Client: The target is UDP-N-acetylglucosamine diphosphorylase from Bacillales, possibly a single domain of it. I have a ranked series of nanobody variants against it.

Target: MISLAKHIDYREFRHKKFVSKYDTKPWEILNNLSDYILQITAGNINSDPYIAEKNAYINNENIFIGKGTIIESGAYIKGPAYIGENVRIRSGAYIRENVIIGDNCKVGHASEIKNSILFDGLNASHFNYVGDSIVGKDVNLGAGVVCSNYKNLPYGSNISLYTFEGRIETGRNLFGAIIGDGCKIGCNSVLNPGSFLEESVITYSNINIRGYIEKNTIIKK

Starting nanobody: EVQLVESGGGLVQPGGSLRLSCAASGFTDDFGVDYWVRQAPGKGLEWVSEIIYFISSTKYPDSVKGRFTISRDNAKNTLYLQMNSLRPEDTAVYYCAKGVVLKGLRRRDYRGQGTLVTVSS

A model of the two together, with the target as the first chain:
């Protein structure tokens, strides 16, 4: 039986109560992000400062931004979203719907995040796409890394999660990756739909990642 | 059917304590904003406490801060208000409430029928 807590230590995570509801079925987090974010951002008023540069665009409803976060000119935060403390959202970043970003994360130039939960300390610093994914603490996505969330063959098909016990049907036709804590993904690598990386996986650049990867693996080619 | 049922009100002397309970039923999920409001005789509704359980957020106005504590037992779907160091001006009907955002709609709030707290010698 899989357990998200084995690969992502969320004990100090602000949203741990939400995550724990789905510990043995982590893809269900993605099915519930919208309702959760809408509820926890309803009526909330930020009492502590964050910085939005002159030409940053932040939609007016259902977006919470934690203290010390800096949003550069040219970033677009569409929401619904809950963004943590001391986050850096760089020029040209695009935060779409249903996004949770933990504390101390970086979402950089031309990176796009959609329907995903990013744990504390995540770096998606350049030209990344992260859709329908669960990304652990202190993960580094090298420039151009893509979490692909849709199958072309068969077109639009249901996506399974790959685990050490085999494939689990998620019931989703949009599902990216689950990436354990501390993974370092080399530039221009692609994580194929349903990929599951345990903690501390390292890849070289330009790697096509598919399926289940056990902890501490180094993928060179 | 959605229901919110308060209990625990009554007569108490100044300086005393009461614990209010609110049993919730019929909600489709346990997300949302739980809160208490009160209405003193001849006055409007006054917000007195709020909890967002899943992010461990609690808020209080200055009038009750340090004296009132909101909490939630999520397993029992029950909201509490612990009221300490009660004063005559705390006399009111206390209502528990829950704010829920429905898909594609604005926030909708549900409120119980209330429980009377009287603080008097």

Where is the site?

Consultant: It includes the target's helical residues Lys17, Phe18, Lys21, Tyr36 and Leu38 to Thr41, the loop from Ala42 to Ile45, and strand residues Phe64 and Tyr82. Numbering is sequential along each chain, with no antibody scheme. All structures and binding outcomes here are computed rather than measured. Each mutant is compared with the parent, the best design so far.

Client: Suppose F54L is present in CDR2. Is the nanobody a poorer binder?

Consultant: No, it is predicted to be about as good. Binder Phe54 rests against target Lys17, Phe18, Lys21 and Tyr36, while the smaller leucine keeps only Tyr36. Binder Phe31 also loses some packing, but binder Glu50 gains a hydrogen bond to the target's Asn44 backbone, which may compensate. The parent stays.

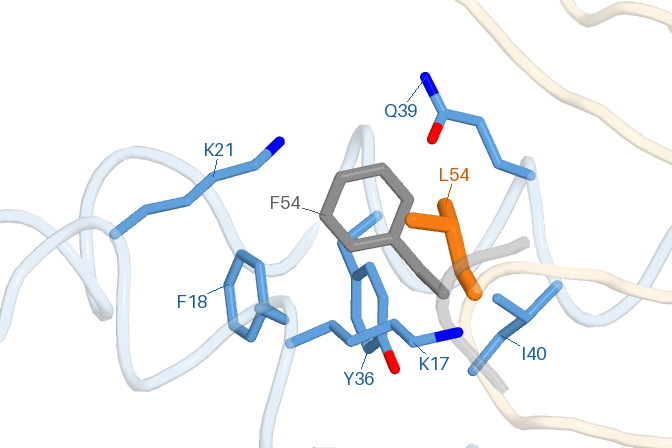
F54L near target Lys17, Phe18, Lys21 and Tyr36, with the old side chain gray, the new one orange and target residues blue. Each close-up shows one of several predicted models, with close polar atoms joined by dashes; only those that persist from model to model count as bonds in the text.

Client: If the binder carries F54Q, does binding get stronger?

Consultant: No, it is predicted to weaken, so Phe54 stays. The mutant has no reliable pose from which to read contacts. Since leucine is tolerated, I infer that this patch of aromatic rings and lysine stems prefers a hydrophobic partner to a polar amide.

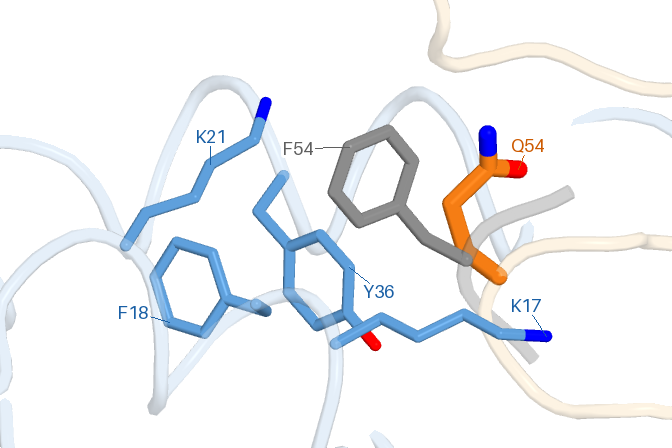
F54Q with target Lys17, Phe18, Lys21 and Tyr36.

Client: How would you categorise F31Y in CDR1: affinity-enhancing, affinity-reducing or affinity-neutral?

Consultant: Affinity-neutral, as modelled. Binder Phe31 lies against target Phe18, Lys21, Asp35, Tyr36 and Gln39. Tyrosine gives up Lys21 and adds a hydrogen bond to target Tyr22, apparently an even trade. The parent is unchanged.

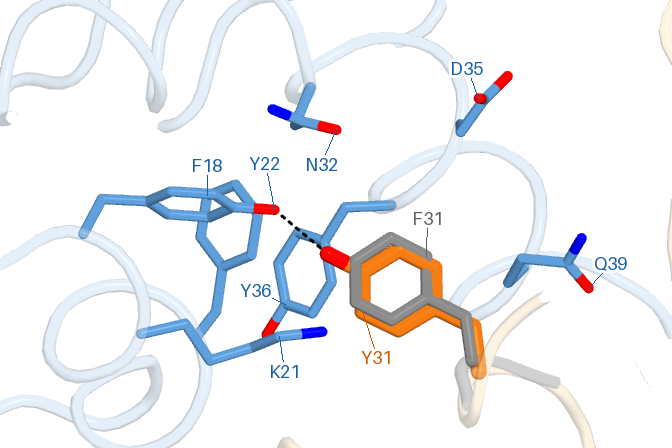
F31Y among target Phe18, Lys21, Tyr22, Tyr36 and Gln39.

Client: In what direction, if any, does G99R in CDR3 move binding?

Consultant: Upward, by a large predicted margin. Binder Gly99 has no stable contact, whereas arginine reaches target Ala42, packing against it and hydrogen-bonding to its backbone. A long hydrogen-bond donor probably suits the loop's exposed backbone. This mutant becomes the parent.

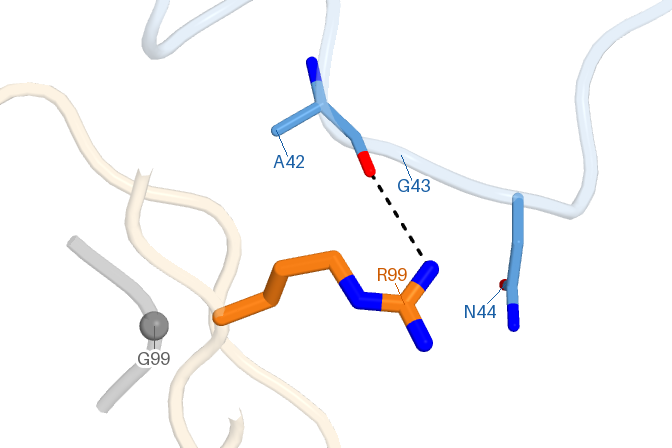
G99R beside target Ala42, Gly43 and Asn44.

Client: On that parent, is F54L a neutral change?

Consultant: Yes, it is predicted to be neutral. Leucine again retains only target Tyr36. Elsewhere, the binder loses some Phe31 packing and Val101's backbone hydrogen bond to target Gln39, but gains contacts with target Ile40, Asn44 and Ile45. These may balance out, and Phe54 remains.

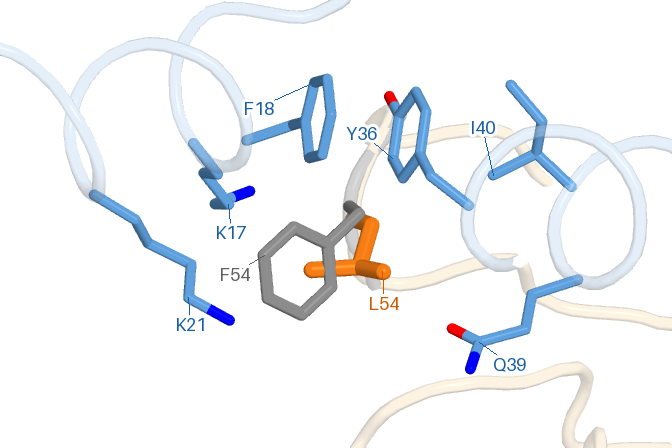
F54L with target Lys17, Phe18, Lys21, Tyr36, Gln39 and Ile40.

Client: Suppose the binder has F31W. Does it bind more poorly?

Consultant: No, computed binding is about as good as before. Tryptophan keeps phenylalanine's partners and also reaches target Asn32, yet the extra ring surface brings no evident benefit. The edit is not kept.

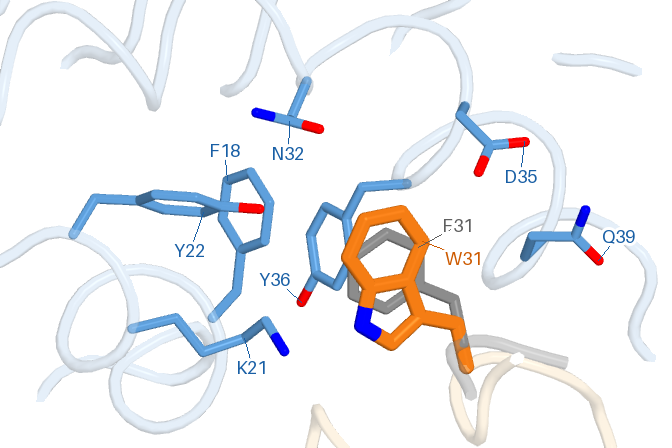
F31W among target Phe18, Lys21, Asn32, Tyr36 and Gln39.

Client: Does R107K in CDR3 strengthen binding?

Consultant: No, it is expected to stay about the same. Both side chains are long and positive, and both lean on target Ala42, which may explain why they are interchangeable here. The parent keeps Arg107.

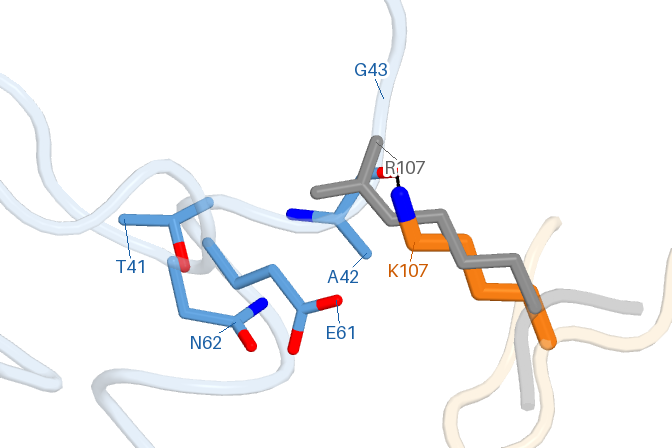
R107K near target Ala42, Glu61 and Asn62.

Client: Which category does F31I fall into?

Consultant: Affinity-enhancing, by prediction. Of phenylalanine's partners, isoleucine keeps only target Tyr36 and Gln39, and the binder's Ser56 and Val101 lose hydrogen bonds. However, binder Trp47 now meets target Asn44, binder Ile55 meets target Ile40, and binder Glu50 bonds to the target's Ile45 backbone. Perhaps a compact side chain lets the nanobody settle better than the aromatic ones do. I carry F31I forward with G99R.

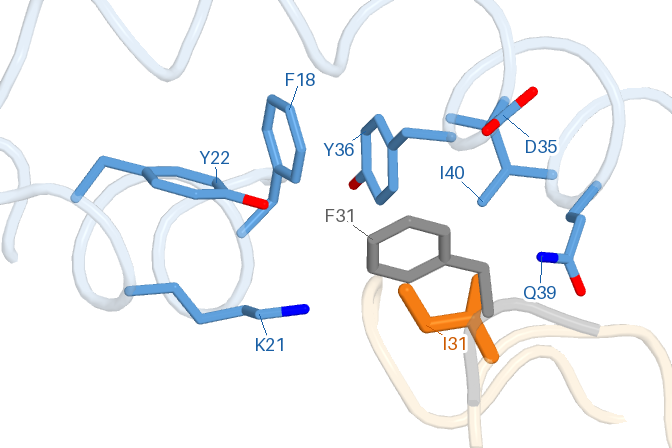
F31I with target Phe18, Lys21, Tyr36, Gln39 and Ile40.

Client: Is K59M in CDR2 neutral for binding?

Consultant: No, it is predicted to be detrimental. Binder Lys59 sits against target Ile45, while methionine contacts target Asn46 instead. The binder's Ser56 and Val101 hydrogen bonds return, but its recently gained Trp47 and Glu50 contacts disappear. That suggests the hold on the target loop matters more. Lys59 stays.

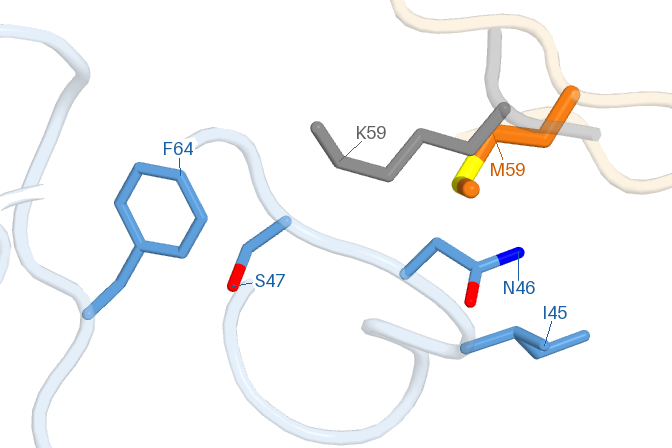
K59M beside target Ile45, Asn46 and Phe64.

Client: Which way, if any, does I55Y in CDR2 move binding?

Consultant: Sharply downward in the prediction. Binder Ile55 nestles against target Arg14, Ile40 and Tyr82. A bulky ring with a hydroxyl may not fit there, though the mutant cannot be placed with confidence, so that is inference. The parent keeps isoleucine.

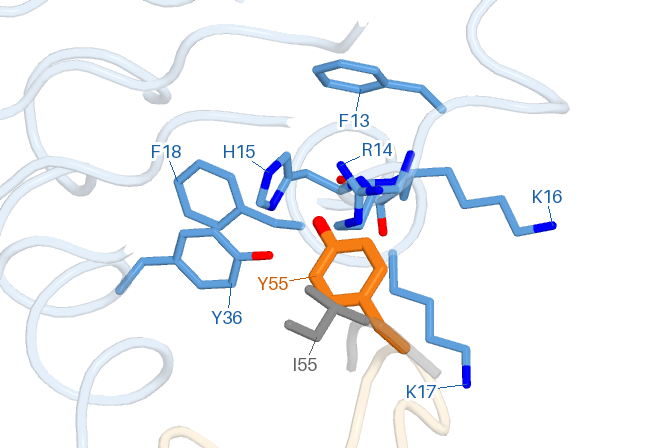
I55Y laid onto the parent's pose, near target Arg14, His15, Lys17, Phe18 and Tyr36.

Client: Suppose CDR2 carries E50V. Is that a poorer binder?

Consultant: Yes, a poorer one, as modelled. Binder Glu50 touches target Gly43 and Ile45 and hydrogen-bonds to the backbone of Asn44 and Ile45. Valine keeps the Ile45 packing, but its side chain cannot form those bonds. Binder Tyr35 gains a contact, while binder Val33, Trp47 and Ile55 lose packing. Glu50 stays.

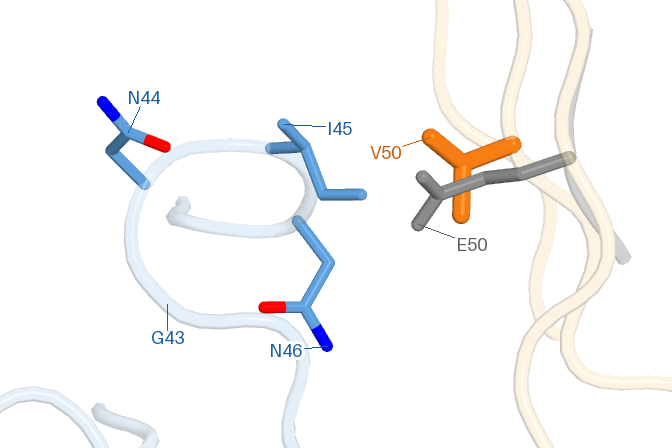
E50V with target Gly43, Asn44 and Ile45.

Client: If the binder carries G32S in CDR1, does binding get stronger?

Consultant: Yes, it is predicted to get stronger. Binder Gly32 only grazes target Gln39, and serine has no lasting contact, so direct contacts do not explain the gain. Nearby, binder Asp30 gains a salt bridge with target Lys21, possibly because serine makes CDR1 less flexible. This mutant is the new parent.

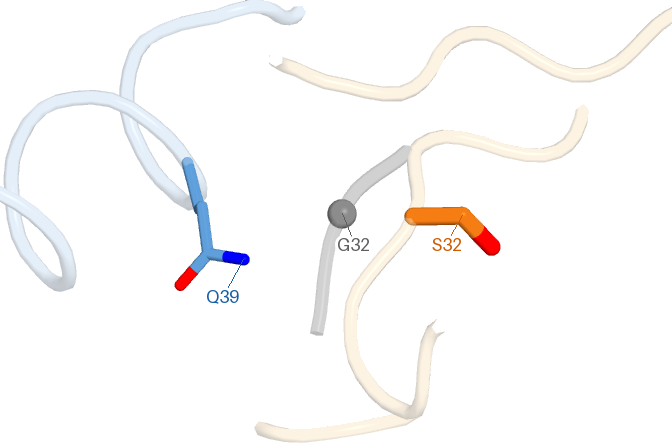
G32S near target Gln39.

Client: How do you categorise E50L?

Consultant: Strongly affinity-reducing, by prediction. In this parent, Glu50 packs against target Gly43 and hydrogen-bonds to Asn44, including its backbone. Leucine merely brushes Gly43. The binder also loses the Asp30 salt bridge and packing by Val33 and Trp47, despite new contacts with target His15, Lys17 and Gln39. Both hydrophobic replacements suggest that this position needs a hydrogen-bond acceptor. The parent stands.

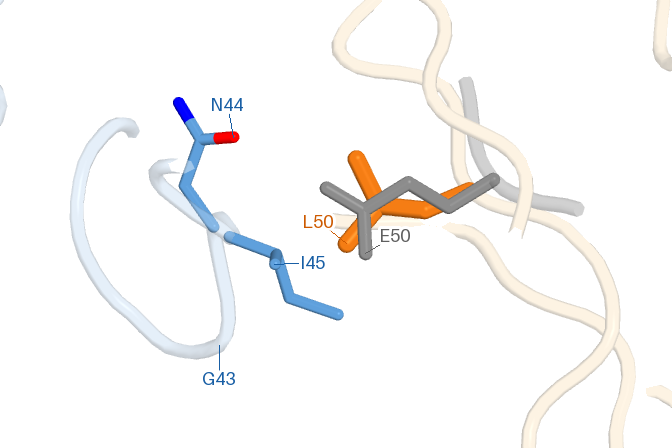
E50L beside target Gly43, Asn44 and Ile45.

Client: In what direction, if any, does L105M in CDR3 shift binding?

Consultant: Neither way; predicted binding stays put. Leucine and methionine both rest on target Leu38, presumably offering similar hydrophobic surface. The parent keeps Leu105.

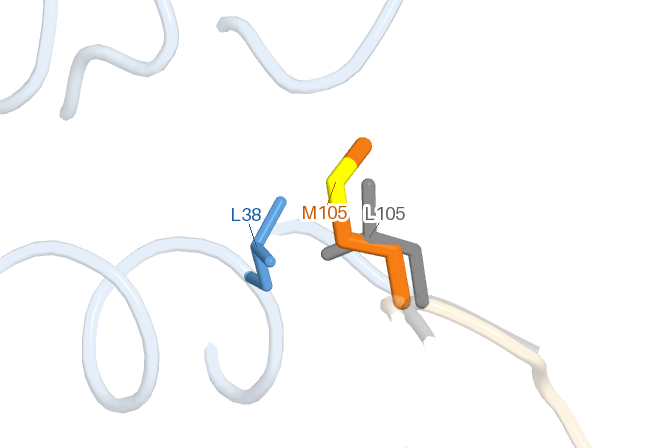
L105M next to target Leu38.

Client: Which design ranks best overall?

Consultant: The one carrying G99R, F31I and G32S. It is predicted to bind far better than the start, and its interface is modelled with confidence.

Its sequence: EVQLVESGGGLVQPGGSLRLSCAASGFTDDISVDYWVRQAPGKGLEWVSEIIYFISSTKYPDSVKGRFTISRDNAKNTLYLQMNSLRPEDTAVYYCAKRVVLKGLRRRDYRGQGTLVTVSS

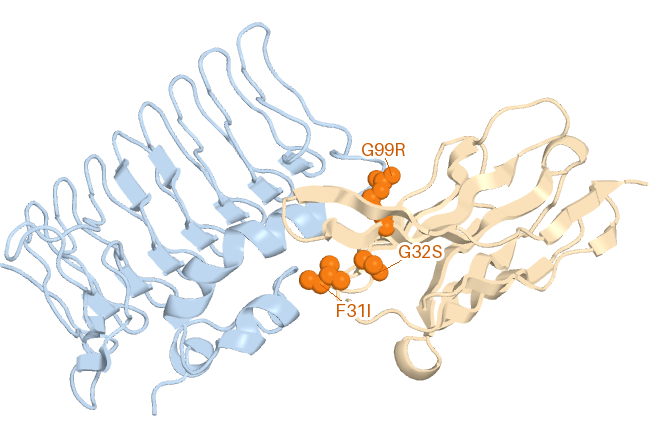
The whole final complex, with the target pale blue, the binder pale orange and side chains that differ from the start as orange spheres.

Client: So what does this target want from a binder?

Consultant: The predictions favor polar partners for the target loop from Ala42 to Ile45. In the best design, binder Arg99 hydrogen-bonds to the target's Ala42 backbone and to Asn44, which binder Glu50 also engages. Binder Lys59 lies against target Ile45 and Phe64 and forms a salt bridge with target Asp48.

Along the target's helices, they favor hydrophobic binder residues of suitable size: isoleucine over an aromatic at 31, isoleucine at 55, and phenylalanine or leucine at 54. Serine is preferred to glycine at binder position 32, probably indirectly, while 105 tolerates methionine and 107 lysine.

In the binder, they disfavor glutamine at 54, tyrosine at 55, methionine at 59, and trading Glu50's hydrogen bonds for a hydrophobic side chain.